# A minibinder against the bacterial protein BCTnown

The target, BCTnown: MKYLSDFTQEKQTALFKETGAFFAFSQQQFEESKVEGVDYVSLVAGLVVPKENAKRLIEELEKINIEGVNNDLDEHGKKAIIRRELFNHECFYTGDISDCVDKLASYKITEEEIQAHYEYILKTEDVD

The starting binder, 63 residues long: MPRRFVPWRALREILEELQRELASAAGFTDYEELLSPSVRRVMFDLAYDIYAEMLRRRRRRRR

Folding the sequences together gives this model.
Amino acid sequence: MKYLSDFTQEKQTALFKETGAFFAFSQQQFEESKVEGVDYVSLVAGLVVPKENAKRLIEELEKINIEGVNNDLDEHGKKAIIRRELFNHECFYTGDISDCVDKLASYKITEEEIQAHYEYILKTEDVD
Amino acid sequence: MPRRFVPWRALREILEELQRELASAAGFTDYEELLSPSVRRVMFDLAYDIYAEMLRRRRRRRR
Repeated sequence: MKYLSDFTQEKQTALFKETGAFFAFSQQQFEESKVEGVDYVSLVAGLVVPKENAKRLIEELEKINIEGVNNDLDEHGKKAIIRRELFNHECFYTGDISDCVDKLASYKITEEEIQAHYEYILKTEDVD
Repeated sequence: MPRRFVPWRALREILEELQRELASAAGFTDYEELLSPSVRRVMFDLAYDIYAEMLRRRRRRRR
């Protein structure tokens, strides 16, 4: 079973290299990794990028994601993807599907569809 | 990539706090208006994969 990253990883890696984007999880990591004389902007989750490339990075990431979602749906179908993400976000452990709802919004899979499949798996599988 | 090593919700909270710290410390310009919800989620997912791999490597070295 593939994950969304399996459809997107190569293109994302190339884009980061091309734009100079990288992740920093501390100020020290940022200072060690930055190129002197380059102005950076901070986006989210520790992602930093040279200011001149920020718009291109954002636009191309969206494009790569849309393509990856379509490929994921073509290969796996909605039900397999819902099941994959329910387990990946530990929804059966917490009893809370909200992280899965967030993840699958770009797939145009509704909360109602996710909830229905969540309940089906609870009734028909051992979810330990 | 399976996310069983780090609970997704806990990591999301850590990464949100980190974002605020980096913006404060480095004097960055926030491009928030350009970020769709889906692109924002992509950035968190990428961060998760990198951070989770860091933790896996630390666990292997301790063994």

The site had two characters. One region was largely hydrophobic, built from the target's loop residues Phe23 and Phe25, strand residues Tyr40 to Val44, and helical Ile58 and Leu61. The other was polar, around the target's His89, Asp96, Asp99, Asp102 and Lys103. The binder spanned both with two helices and a connecting loop.

Every structure and binding effect described here was computed, and none was measured. Each variant was compared with its parent, the best design up to that point, and replacements always refer to the binder.

## The first helix and the connecting loop

The first variant, Arg4→Tyr/Leu18→Ile/Leu35→Met, performed about as well as its parent in silico. Near the binder's N-terminus, Tyr4 settled against the target's Asn88 and His89, whereas arginine had only grazed the surface. Ile18 kept its contact with target Phe25, and Met35 lay against target Val44 and Ile58 as leucine had. Both traded one hydrophobic side chain for another in the same role. The starting design remained the parent.

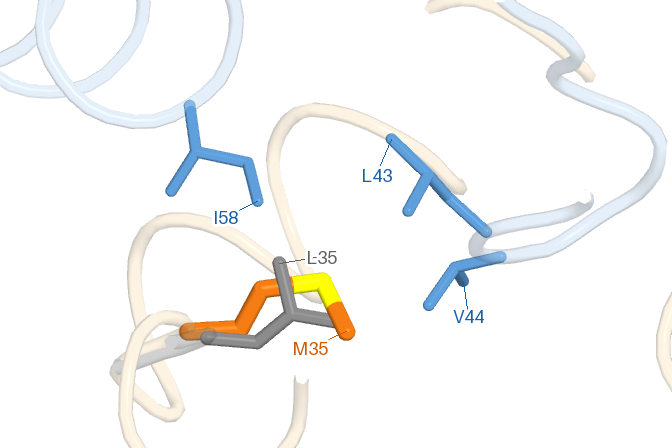
Leu35→Met beside target Leu43, Val44 and Ile58, with the old side chain in gray, the new one in orange and target residues in blue. Throughout, dashed lines are the polar contacts of just the one model drawn; only those that persist from model to model count as bonds in the text.

Phe28→Leu, in the connecting loop, outperformed the parent in silico. The phenylalanine had touched the target's Phe30, Tyr40, Val41, Ser42 and Val48, and leucine let go of Val41 and Val48. Next door, however, binder Thr29 gained a backbone-to-backbone hydrogen bond with target Ser42. The smaller side chain may have let the loop sit more closely along the strand. This variant became the parent.

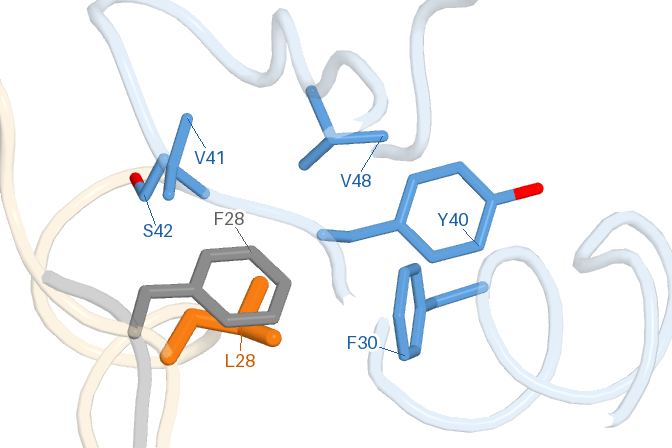
Phe28→Leu among target Phe30, Tyr40, Val41, Ser42 and Val48.

Arg4→His/Ala25→Leu/Ser36→Tyr was expected to hurt binding and was dropped. In the first helix, Ala25 had rested against target Gln27 and hydrogen-bonded to it through the backbone, while Leu25 met target Phe30 and Val41 instead. His4 found no lasting partner, and Tyr36 leaned on target Glu62. Binder Arg9 also lost its bonds to target Ser98 and Asp99, so the added bulk may have shifted the binder at the expense of polar contacts.

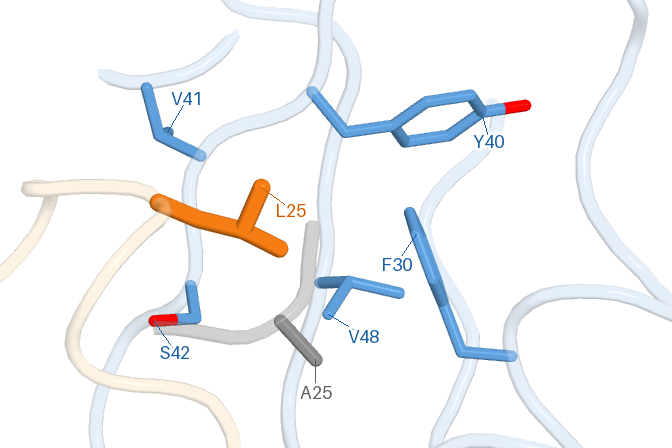
Ala25→Leu near target Phe30, Val41 and Ser42, with the old binder overlaid on the new pose.

The variant Leu18→Val/Ala25→Asn/Asp30→His underperformed in silico. Val18 still reached target Phe25, but Asn25 lost the backbone hydrogen bond to target Gln27 and only brushed that residue. His30, like the aspartate before it, hardly engaged the target's strand. The lost bond was a plausible cost, though the replacements could not be judged separately.

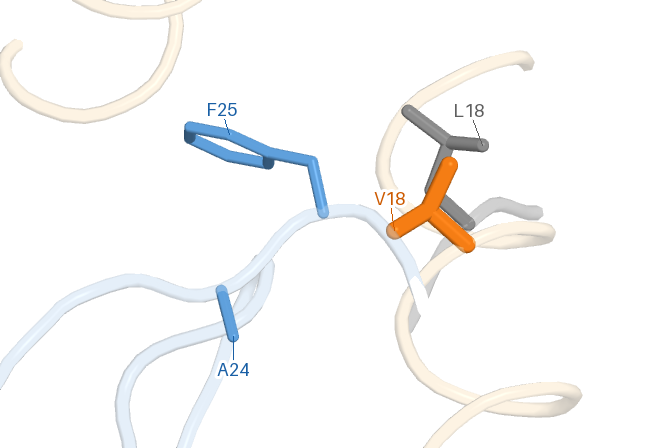
Leu18→Val next to target Ala24 and Phe25.

Ala26→Ile was expected to make little difference. The larger side chain kept its contact with target Phe30 and added Gln27, but binder Leu22 and Ala25 stopped resting against those same residues. Contact seemed to have been redistributed along the first helix, and the parent stayed.

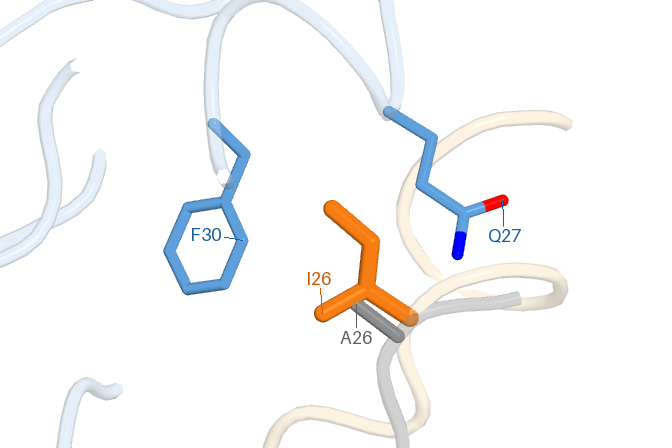
Ala26→Ile beside target Gln27 and Phe30.

With Leu15→Glu/Asp30→Glu/Leu34→Thr, the design underperformed its parent by a wide margin in silico. Leu15, in the first helix, had covered target Phe25 and Ala45, and glutamate offered only a hydrogen bond to the Ala45 backbone. In the loop, Thr34 lost leucine's hold on target Ile58, Glu30 remained marginal, and Glu32 and Leu35 came away from target Val44. Putting polar groups in place of two leucines on hydrophobic surface was the likeliest cause.

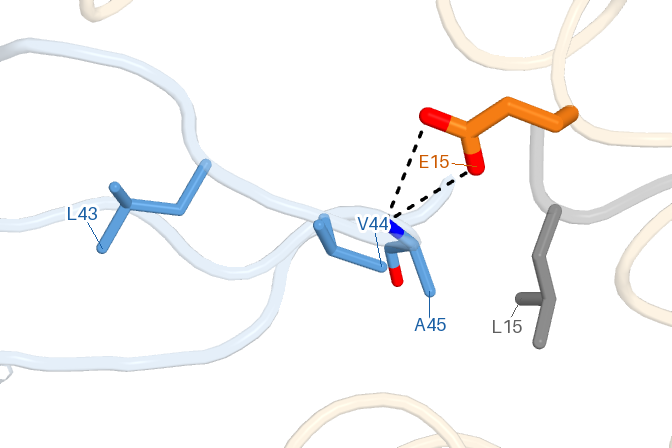
Leu15→Glu near target Leu43, Val44 and Ala45, with the old binder overlaid on the new pose.

## The strand edge and the start of the second helix

Ala23→Thr/Asp30→Asn/Met43→Ile was expected to help binding. Binder Ala23 and Asp30 had scarcely reached target Ser42. Now Thr23 hydrogen-bonded to it, and Asn30 bonded both to that serine and to the backbone of target Ser42 and Leu43. Asparagine can donate hydrogen bonds as well as accept them, which suits an exposed strand edge.

In the second helix, Ile43 kept methionine's contacts with the target's Leu43, Val44, Leu47 and Leu61 and added Phe23. Binder Ser38 also gained a hydrogen bond to target Glu62. No replacement could be credited alone, and all three joined Leu28 in the new parent.

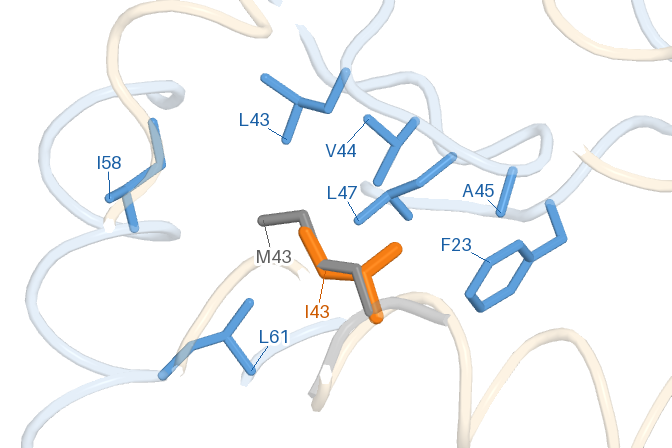
Met43→Ile among target Phe23, Leu43, Val44, Leu47 and Leu61.

The next variant, Thr23→Asp/Leu35→Phe/Arg41→His, underperformed that parent in silico. Asp23 still bonded to target Ser42 and Phe35 extended to target Leu61, but binder Asn30 lost its bond to the Ser42 backbone. In the second helix, His41 kept a hydrogen bond to target His89 while giving up arginine's salt bridge with Asp102 and its bond to the Asp99 backbone. These losses may have outweighed the relief of removing a positive charge beside target Lys103.

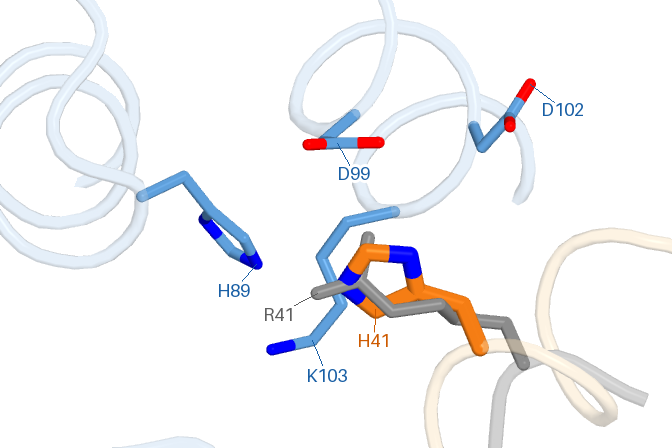
Arg41→His facing target His89, Asp99, Asp102 and Lys103.

Pro2→Phe/Leu18→Ile/Ile43→Val came out level in silico and was not kept. Phe2 made no stable contact where proline had made little, and Ile18 again stayed on target Phe25. Val43 held the target's Phe23, Val44 and Leu47 but no longer reached Leu43 or Leu61. In this combination, at least, the pocket tolerated a shorter branched side chain.

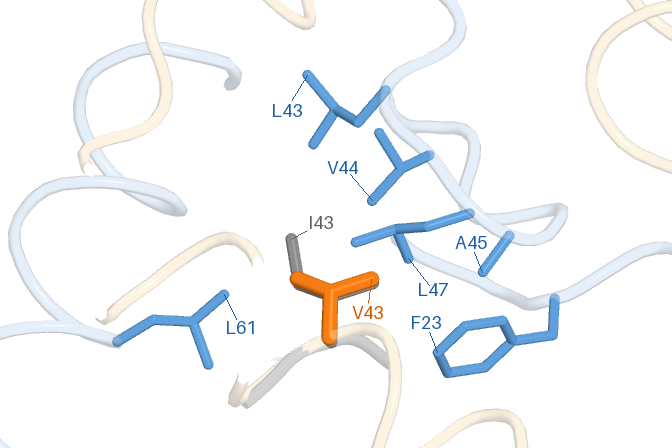
Ile43→Val amid target Phe23, Leu43, Val44, Leu47 and Leu61.

## Along both helices and the loop between them

Ala25→Asp was expected neither to help nor to hurt, and the parent was retained. Aspartate preserved both the contact with target Gln27 and the backbone hydrogen bond to it. Both had been lost in the variants carrying leucine or asparagine here, which suggested that keeping this arrangement mattered more than keeping alanine.

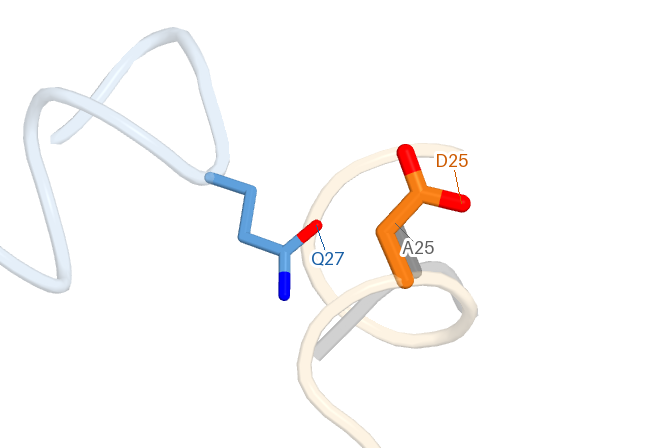
Ala25→Asp beside target Gln27.

Tyr31→Leu likewise matched the parent in silico without displacing it. The tyrosine had reached from the loop to the target's Val41, Lys51 and Ala54. Leucine touched only Val41 among these but kept the backbone-to-backbone hydrogen bond with target Ser42, so the ring's longer reach appeared dispensable.

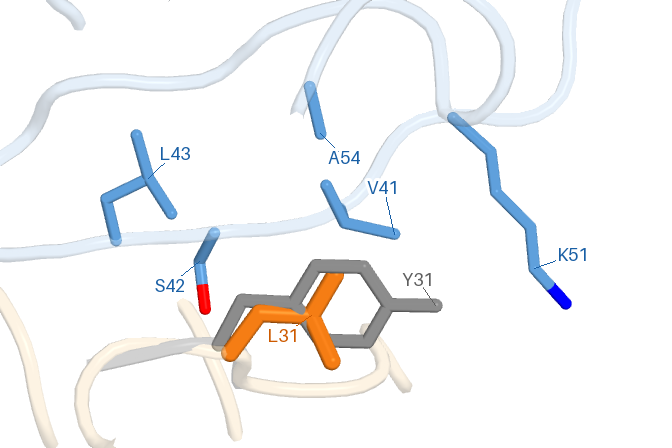
Tyr31→Leu near target Val41, Ser42, Lys51 and Ala54.

For Arg9→Pro/Leu18→Pro/Asp45→Glu, the expected effect on binding was harmful. Arg9 had formed salt bridges with target Asp96 and Asp99 and a hydrogen bond with Ser98, and proline supplied none of them. Pro18 still touched target Phe25, and Glu45 kept the salt bridge with target Lys103. However, binder Trp8 left target His89 and Asp99, and Leu15 left target Phe25. Proline lacks the backbone NH that a helix needs, so two of them probably distorted the first helix as well.

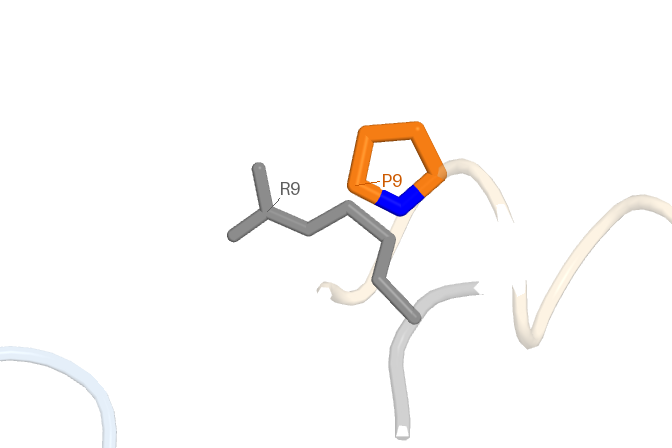
Arg9→Pro, with the old binder overlaid on the new pose and no target residue near enough to be drawn.

Further along the second helix, Ile50→Val left performance in silico essentially unchanged. Valine still met the target's Phe23 and Phe25, so these rings apparently did not need the extra carbon. The parent kept its isoleucine.

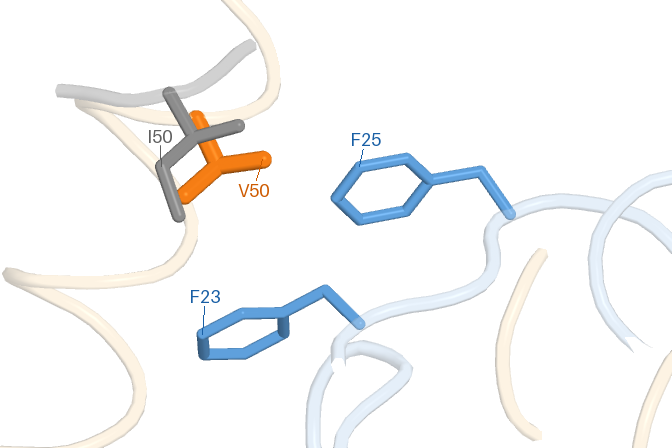
Ile50→Val against target Phe23 and Phe25.

No real change in binding was expected from Thr29→Val, which was not carried forward. This loop residue bonded to target Ser42 through its backbone, and valine, similar in shape but lacking the hydroxyl, did the same. Binder Leu46 lost contact with target Phe16 at no evident cost.

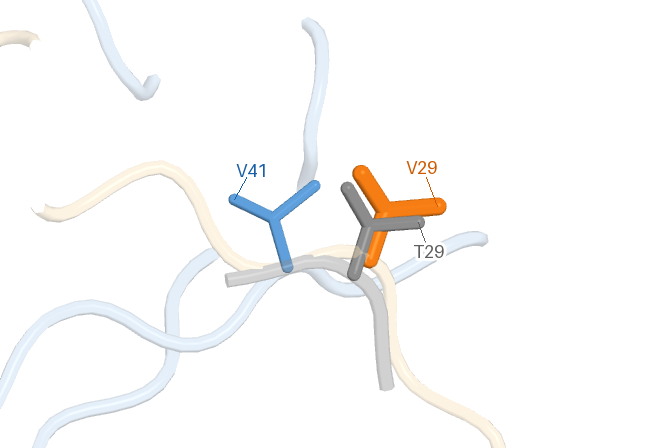
Thr29→Val beside target Val41.

Ala26→Ile/Ser38→Asn/Tyr51→Val underperformed in silico. Ile26 again added target Gln27 to its contacts, Asn38 kept the hydrogen bond to target Glu62, and Val51 still touched target Phe25. Elsewhere, binder Trp8 lost target His89, Leu22 lost target Phe30, and Ala25 lost its backbone bond to target Gln27. Ile26 alone had been neutral in an earlier parent, and the contacts did not reveal which replacement was responsible.

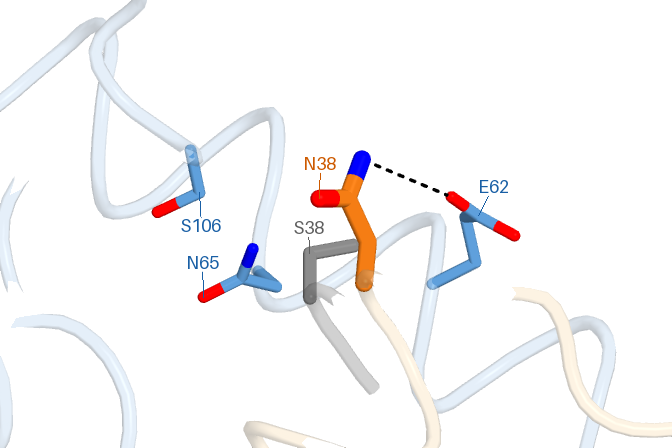
Ser38→Asn near target Glu62, Asn65 and Ser106.

Val39→Thr, early in the second helix, performed on a par with the parent in silico and was not adopted. Threonine stayed against target Leu61 but left Glu62, and binder Ser36 and Ser38 both lost their hydrogen bonds to that glutamate. Those bonds therefore seemed to contribute little.

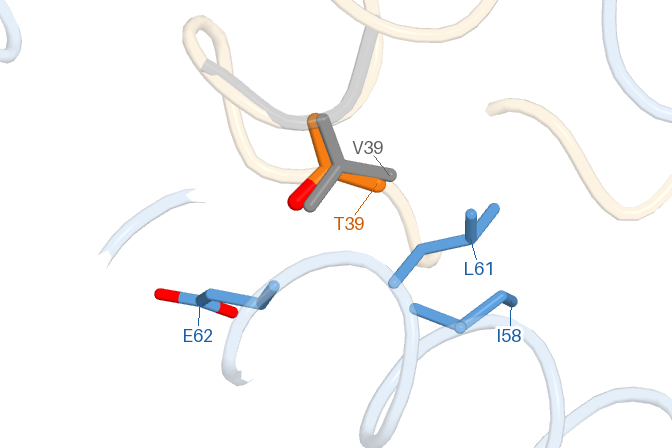
Val39→Thr near target Ile58, Leu61 and Glu62.

## The whole interface

The best design overall carried Ala23→Thr/Phe28→Leu/Asp30→Asn/Met43→Ile. It far outperformed the starting binder in silico, and its interface was predicted with confidence.

Its sequence: MPRRFVPWRALREILEELQRELTSAAGLTNYEELLSPSVRRVIFDLAYDIYAEMLRRRRRRRR

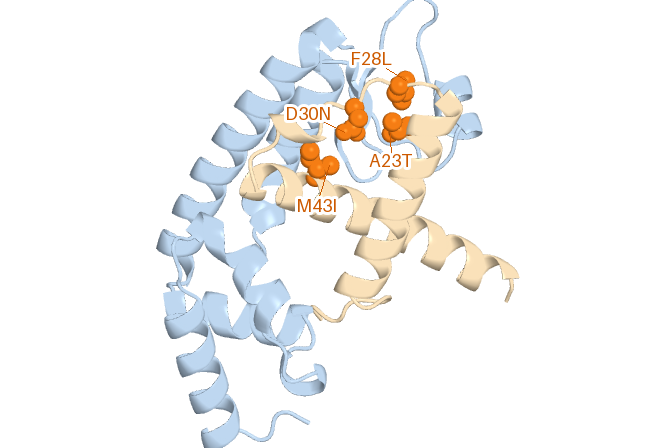
The final complex, with the target in pale blue, the binder in pale orange and the side chains that differ from the start as orange spheres.

## What this target wants from a binder

The predictions favored a close fit along the target's strand at Ser42 and Leu43. Leucine was preferred to phenylalanine at binder position 28, the only gain traced to a single replacement. Thr23 and Asn30, which arrived together with Ile43, supplied side-chain hydrogen bonds to the strand. Positions 29 and 31 bonded through their backbones and accepted valine and leucine, respectively.

Around that strand, the predictions favored aliphatic side chains: Leu15 over target Phe25 and Ala45, Leu34 and Leu35 against target Ile58, and Ile43 in the pocket formed by target Phe23, Val44, Leu47 and Leu61. Binder positions 18 and 50 tolerated modest hydrophobic swaps beside target Phe25. In the polar region, the favored design kept Arg9, Arg12 and Arg41 facing the target's aspartates, Trp8 against target His89, and Asp45 paired with target Lys103.

The changes to avoid were inferred from variants with several replacements each. The predictions went against polar residues at positions 15 and 34 together, prolines in the first helix, removal of the arginines at 9 or 41, and changes that broke the backbone bond from position 25 to target Gln27. Added bulk alone brought no predicted gain, whereas both improvements came with new hydrogen bonds to the target's strand.